The target is the DAGKc domain of human diacylglycerol kinase theta.

Target sequence: PDSCPLLVFVNPKSGGLKGRDLLCSFRKLLNPHQVFDLTNGGPLPGLHLFSQVPCFRVLVCGGDGTVGWVLGALEETRYRLACPEPSVAILPLGTGNDLGRVLRWGAGYSGEDPFSVLLSVDEADAVLMDRWTILLDA

Starting nanobody, numbered sequentially along the chain: QLQLVESGGGLVQAGGSLRLSCTASGSANIMGWFRQGPGKEREFVASINVNDGSTYYADSVKGRFTISRDNAKNTLYLQMNSLKSEDTAVYYCAALRPLPGLGIQGHWGKGTRVTVSS

Predicted structure:
Amino acid sequence: PDSCPLLVFVNPKSGGLKGRDLLCSFRKLLNPHQVFDLTNGGPLPGLHLFSQVPCFRVLVCGGDGTVGWVLGALEETRYRLACPEPSVAILPLGTGNDLGRVLRWGAGYSGEDPFSVLLSVDEADAVLMDRWTILLDA
Amino acid sequence: QLQLVESGGGLVQAGGSLRLSCTASGSANIMGWFRQGPGKEREFVASINVNDGSTYYADSVKGRFTISRDNAKNTLYLQMNSLKSEDTAVYYCAALRPLPGLGIQGHWGKGTRVTVSS
């Protein structure tokens, strides 16, 4: 009953065909309004939509550059967000994604079914906030 | 809240068939099966999108397992054919349910054991 809303960012150009397929799948499984194509306006439209939401989680699907993009946008907009430090989960869609490995998702999430990904996000602990803050300082 | 109850597990000879069932107490957007073999991590087996009926399978079970659903009974099935010893596992039903306000909620059953003897 108290599940936080989920904001999903996908880079459809990441991981060859995986990003495109994942974007499509998430839009069928979730409300399409919570799933954002990063090639279409970057992270700001999604963060704006969620700006008055008091508690939300973020799922970022892509490579290290994509993650950095979203985390940077979160830092730039935190003063406008009712939830200034949302928890962030990362699904790596490329080879050698160090952020995914640090955050327990590792390279092993590459190519996983969208259903599995969403179940994992639901099971995740909120301790990712500390790791998210560290990654922004880097 | 959403209850998922699996049944149909048992002992079966290699090459044989078995059908698992999972009855849900309410609706979900997607349902599926996972399994956990002895000494292994839980792995995805198959899923079905409740709204459009599309299915997805792990490579290790393609062509042998078929996922299906009876909408009227809120019951998910997994037909397992050509079973191999590596299919031995506890099989879990799982579901993903959207919540108001763009939330999501995952649900898991308690599992049903499948043992494939050689």
């Amino acid at each position: 009953p108290d599940s936080c809303p989920l904001l999903v960012f996908v880079n459809p150009k990441s991981g060859g065909l995986k990003g495109r397929d994942l974007l499509c799948s998430f839009r069928k499984l979730l409300n399409p309004h919570q799933v954002f194509d990063l090639t279409n306006g970057g992270p700001l439209p999604g963060l704006h939509l969620f700006s008055q939401v008091p508690c939300f989680r973020v799922l970022v699907c892509g490579g290290d550059g994509t993650v950095g993009w979203v985390l940077g946008a979160l830092e730039e907009t935190r003063y406008r967000l009712a939830c200034p430090e949302p928890s962030v989960a990362i699904l790596p869609l490329g080879t050698g994604n160090d952020l995914g490995r640090v955050l327990r998702w590792g390279a092993g999430y590459s190519g996983e079914d969208p259903f599995s990904v969403l179940l994992s996000v639901d099971e995740a602990d909120a301790v990712l906030m500390d790791r998210w803050t560290i990654l922004l300082d880097a | 809240q959403l209850q998922l109850v699996e049944s149909g597990g048992g002992l079966v000879q290699a090459g044989g068939s078995l059908r698992l069932s999972c009855t849900a107490s309410g609706s979900a957007n997607i349902m599926g099966w996972f399994r956990q073999g002895p000494g292994k991590e839980r792995e995805f087996v198959a899923s079905i999108n409740v709204n459009d009926g599309s299915t997805y399978y792990a490579d290790s079970v393609k062509g042998r397992f078929t996922i299906s659903r009876d909408n009227a009974k809120n019951t998910l099935y997994l037909q397992m054919n050509s079973l191999k010893s590596e299919d031995t596992a506890v099989y879990y039903c799982a579901a993903l349910r959207p919540l108001p306000g763009l939330g999501i909620q995952g649900h898991w059953g308690k599992g049903t054991r499948v043992t494939v003897s050689s």

No binding measurements enter this account; every structure and outcome is a prediction.

Problem: Is predicted binding gained or reduced by changing the binder's glutamine 105 to arginine?

Solution: Gained, and this mutant becomes the running best. Gln105 only grazes the target's Asp122, while Arg105 grazes both Asp2 and Asp122. No salt bridge appears, but a positive charge probably suits these acidic neighbours.

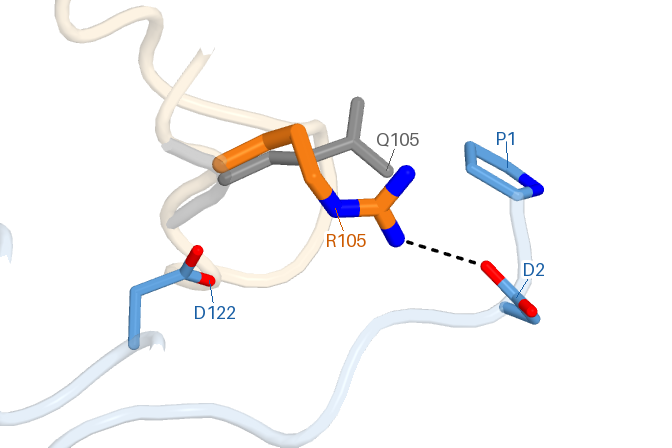
Glutamine 105 (gray) to arginine (orange), with the target's Pro1, Asp2 and Asp122 in blue. These views use one predicted model apiece and draw its polar contacts as dashes; some don't hold up in repeat predictions, and the text doesn't count them.

Problem: What does changing isoleucine 30 to arginine and leucine 102 to phenylalanine do to predicted binding?

Solution: It enhances it slightly, and both changes are kept. Ile30 rests against the target's Leu29 and Phe115. Arg30 leaves Phe115 and hydrogen-bonds to the backbone of Lys28 and Leu29, while the binder's Asn29 loses its bond there. The larger Phe102 keeps leucine's contacts and adds the target's His33 and Leu49. Either change could be responsible.

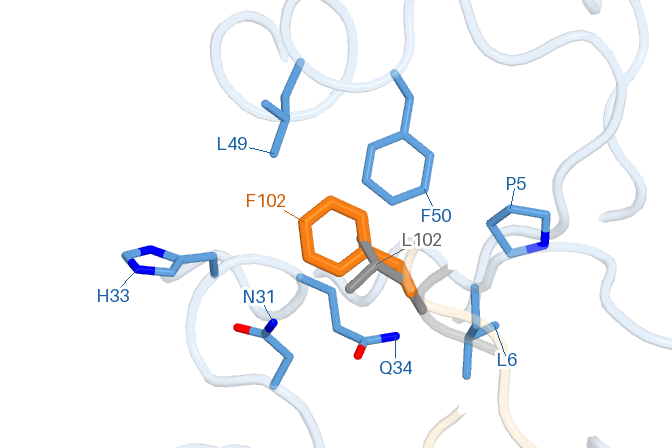
Leucine 102 to phenylalanine, with target residues including His33, Leu49 and Phe50.

Problem: Can a mutant changing glycine 101 to asparagine, phenylalanine 102 to leucine and glycine 103 to serine out-bind the running best in the prediction?

Solution: No, it falls short and is dropped. Asn101 hydrogen-bonds to the backbone of the target's Ser3, and Ser103 leans on that same residue, but Leu102 gives up the target's His33 and Leu49. The binder's Arg30 also trades its backbone bonds for a salt bridge to the target's Asp113. No single change can yet be blamed.

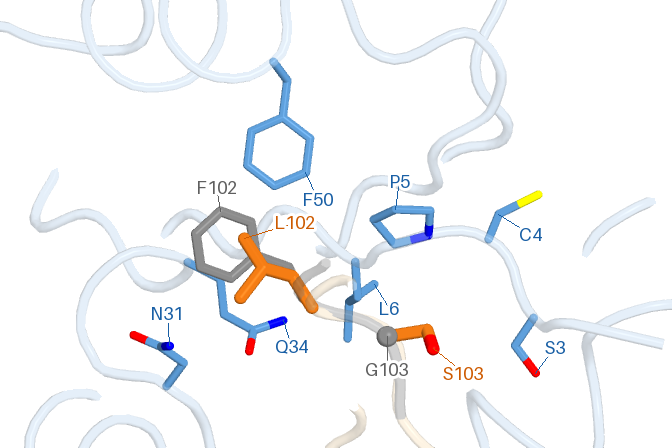
Phenylalanine 102 to leucine and glycine 103 to serine, with the target's Ser3, Gln34 and Phe50.

Problem: Is modelled binding gained or reduced by changing proline 98 to valine, glycine 101 to asparagine and phenylalanine 102 to leucine?

Solution: Slightly gained, and all three carry forward. Pro98 has no steady partner, whereas Val98 makes a hydrophobic contact with the target's Leu30. Asn101 again bonds to the target's Ser3, Leu102 covers less surface than phenylalanine, and the binder's Ile104 reaches the target's Leu6. The advantage over the previous mutant lies in having Val98, keeping Gly103, or both.

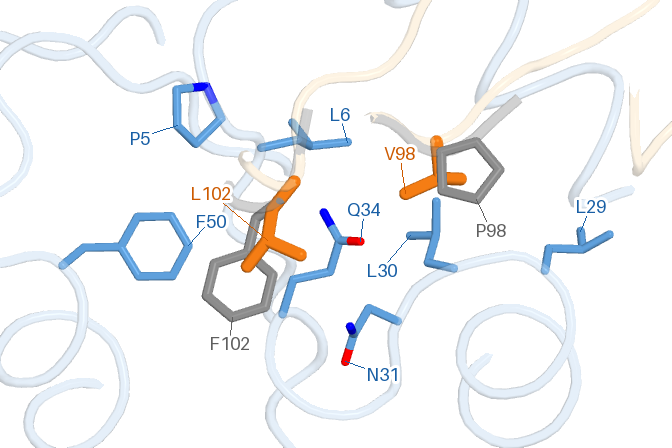
Phenylalanine 102 to leucine and proline 98 to valine, with the target's Leu6, Leu30 and Gln34.

Problem: What does changing asparagine 51 to glycine and glycine 103 to serine do to computed binding?

Solution: It leaves it about unchanged, so neither is kept. Position 51 has no steady target contact either way. Ser103 presses against the target's Ser3, which gains a hydrogen bond to the binder's Arg105 but loses those to Asn101 and Ile104.

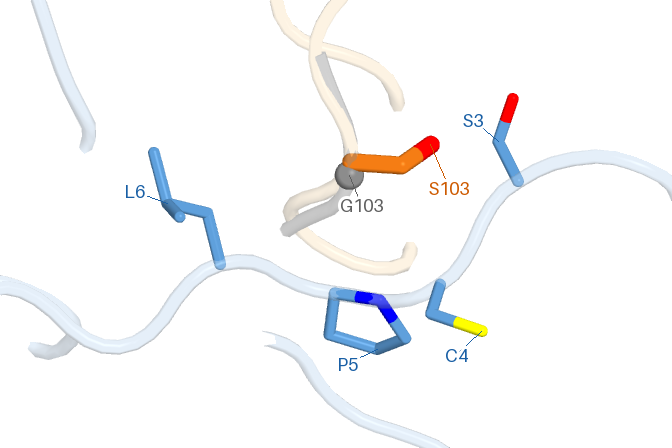
Glycine 103 to serine, with the target's Ser3, Cys4, Pro5 and Leu6.

Problem: Is a mutant changing asparagine 49 to aspartate and glycine 103 to serine expected to out-bind the running best?

Solution: Yes, and it becomes the new running best. Asp49, like asparagine, only brushes the target's Lys28, but salt bridges appear from the binder's Asp52 to that lysine and from Arg30 to the target's Asp113. Extra negative charge near the lysine may help. Ser103 again meets the target's Ser3, while the binder's Ile104 and Arg105 lose hydrogen bonds.

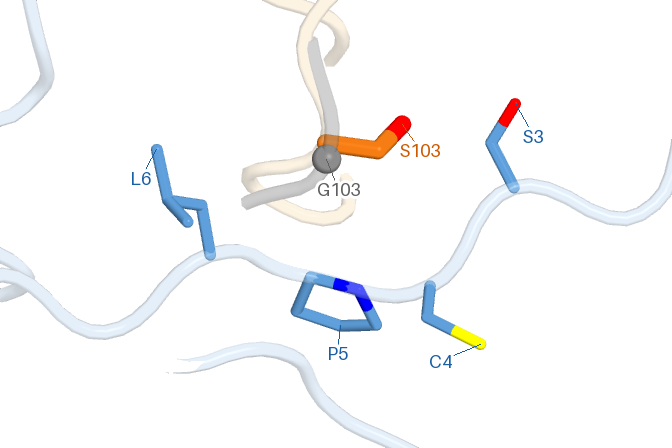
Glycine 103 to serine, beside the target's stretch from Ser3 to Leu6.

Problem: Is predicted binding gained or reduced by changing serine 103 back to glycine?

Solution: Gained, and glycine stays. Serine's contact goes, but Ile104 recovers its backbone bond to the target's Ser3, and Arg105 its bond to the backbone of the target's Pro1. Having no side chain probably lets the loop settle against this segment. The design now differs from the fourth mutant only by Asp49, so that change earns its own credit.

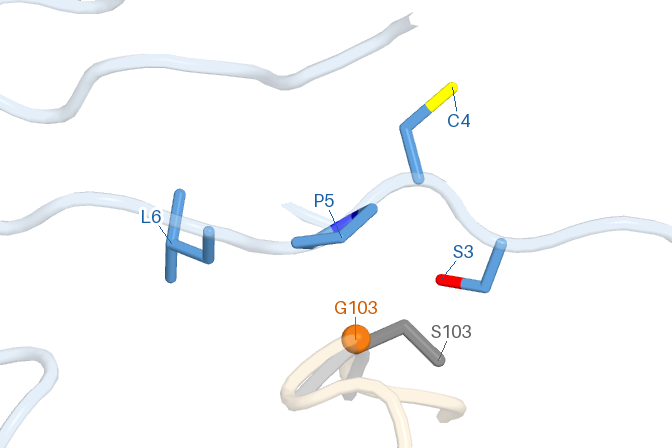
Serine 103 to glycine, with the target's Ser3, Cys4, Pro5 and Leu6.

Problem: What does changing asparagine 101 to glycine and leucine 102 to phenylalanine do to modelled binding?

Solution: It leaves it much the same, and the running best stands. Gly101 loses the bond to the target's Ser3, and the binder's Ile104 leaves the target's Leu6, while Phe102 adds the target's Pro5, His33 and Phe50. The gains and losses may cancel.

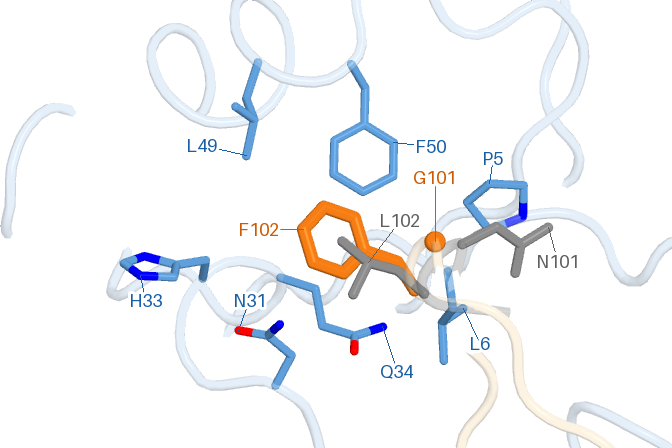
Leucine 102 to phenylalanine and asparagine 101 to glycine, with the target's Pro5, His33 and Phe50.

Problem: Can a mutant changing leucine 99 to phenylalanine, leucine 102 to glycine and glycine 103 to serine out-bind the running best in the prediction?

Solution: No, it roughly ties and is set aside. Gly102 loses leucine's packing against the target's Asn31 and Gln34 but keeps its backbone bonds to Leu6 and Gln34. Phe99 adds a backbone bond to the target's Asn31, and with Ser103 the bonds to the target's Ser3 vanish again. The tie suggests that position 102 works largely through its backbone, though Phe99 may be compensating.

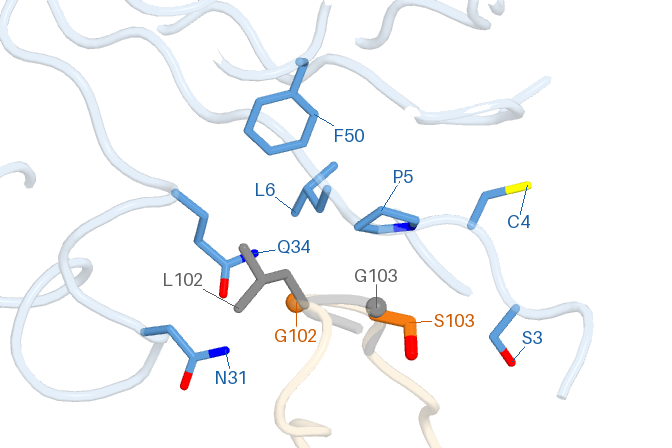
Leucine 102 to glycine and glycine 103 to serine, with the target's Ser3, Leu6, Asn31 and Gln34.

Problem: Is computed binding gained or reduced by changing leucine 96 to asparagine?

Solution: Greatly reduced, so leucine stays. Leu96 sits in a hydrophobic patch formed by the target's Leu29, Phe115, Leu118 and Leu119. With Asn96, the binder cannot be placed reliably. A polar amide buried here would probably shed water without finding hydrogen-bond partners in return.

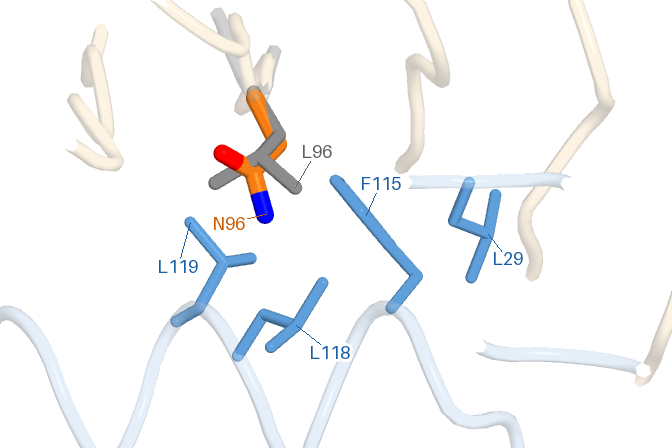
Leucine 96 to asparagine, with the target's Leu29, Phe115, Leu118 and Leu119.

Problem: What does changing valine 98 to leucine do to predicted binding?

Solution: It leaves it essentially unchanged, and valine is retained. Both side chains lie against the target's Leu30, which seems to accept either. Elsewhere, the binder's Arg105 swaps its bond to the target's Pro1 for a salt bridge with Asp2, while Arg30 and Leu96 lose touch with the target's Leu29.

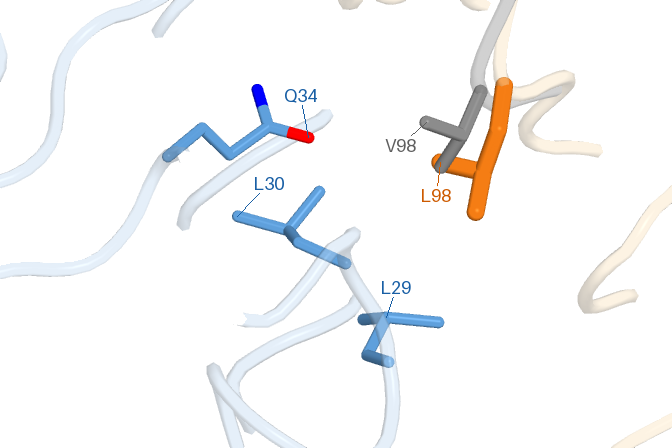
Valine 98 to leucine, with the target's Leu29, Leu30 and Gln34.

Problem: Is a mutant changing arginine 105 to isoleucine and glycine 106 to glutamate expected to out-bind the running best?

Solution: No, it falls far short and is discarded. Arg105 and Gly106 hydrogen-bond to the target's Pro1 and Asp122 respectively, whereas the mutant's placement is too uncertain to read. Removing a positive charge and adding a negative one near Asp122 may cause repulsion, and glutamate may not fit where glycine does. The two changes cannot be separated here.

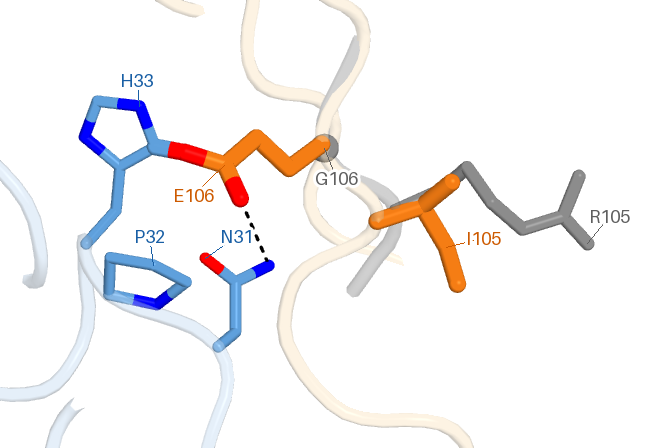
Glycine 106 to glutamate and arginine 105 to isoleucine, with the old binder laid onto the new pose and the target's Asn31, Pro32 and His33 drawn.

Problem: Is modelled binding gained or reduced by changing arginine 30 to valine, leucine 96 to valine and arginine 105 to glutamine?

Solution: Sharply reduced, and none is kept. Val30 preserves the packing but loses the salt bridge to the target's Asp113. The shorter Val96 no longer reaches the target's Leu29, and Gln105 lacks the bond to its Pro1. Hydrogen bonds to the target's Lys28 and Glu123 also disappear. Any of the three changes may contribute.

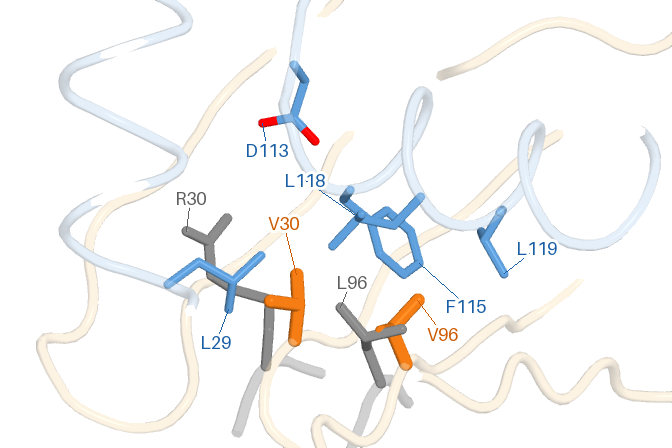
Leucine 96 to valine and arginine 30 to valine, with the target's Leu29, Asp113 and Phe115.

Problem: What does changing leucine 102 to valine do to computed binding?

Solution: It impairs it, so leucine remains. Val102 keeps leucine's contacts and adds the target's Pro5, so the local contacts do not explain the result. Farther away, the binder's Ser54 and Tyr56 lose hydrogen bonds to the target's Lys28, as does Trp108 to the target's Glu123. Valine's branching next to the backbone may shift how the binder sits.

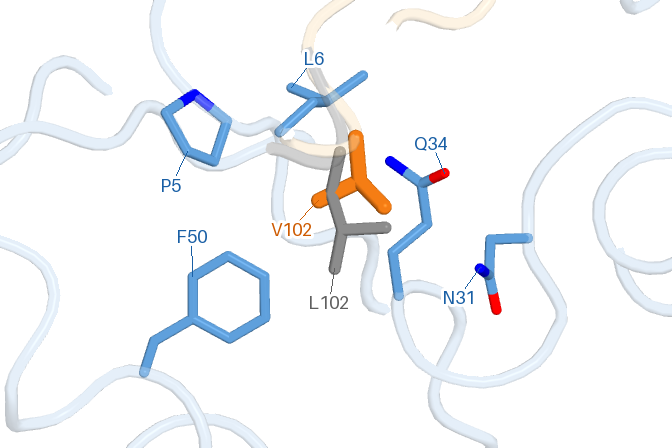
Leucine 102 to valine, with the target's Pro5, Leu6, Asn31 and Gln34.

The best design overall is the seventh mutant, predicted to be far better than the start, with a confidently modelled interface. It changes isoleucine 30 to arginine, asparagine 49 to aspartate, proline 98 to valine, glycine 101 to asparagine and glutamine 105 to arginine.

Final sequence: QLQLVESGGGLVQAGGSLRLSCTASGSANRMGWFRQGPGKEREFVASIDVNDGSTYYADSVKGRFTISRDNAKNTLYLQMNSLKSEDTAVYYCAALRVLPNLGIRGHWGKGTRVTVSS

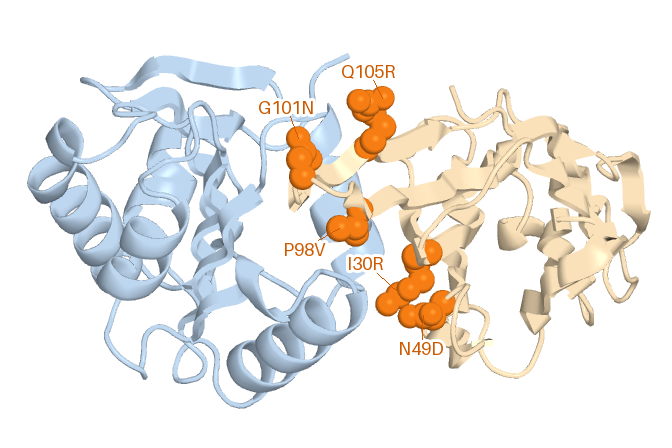
The final complex, with the target in pale blue, the binder in pale orange and side chains that differ from the start as orange spheres.

The predictions favor a hydrophobic centre: the binder's Leu96, with Phe34 and Trp108, covering the target's patch around Phe115 and Leu119, and valine or leucine at 98 against the target's Leu30. They also favor a loop that hydrogen-bonds through its backbone at Leu102, Ile104 and Gly106, with glycine at 103. Around these, they favor complementary charges: Arg30 by the target's Asp113, Arg42 by its Glu123, Arg105 near its Asp2 and Asp122, and Asp49 and Asp52 near its Lys28. The roles of Phe34, Arg42, Asp52, Ile104 and Trp108 rest on modelled contacts alone.

The predictions disfavor polar asparagine at 96, valine at 102 and serine at 103, along with the combination of losing Arg105 and placing glutamate at 106.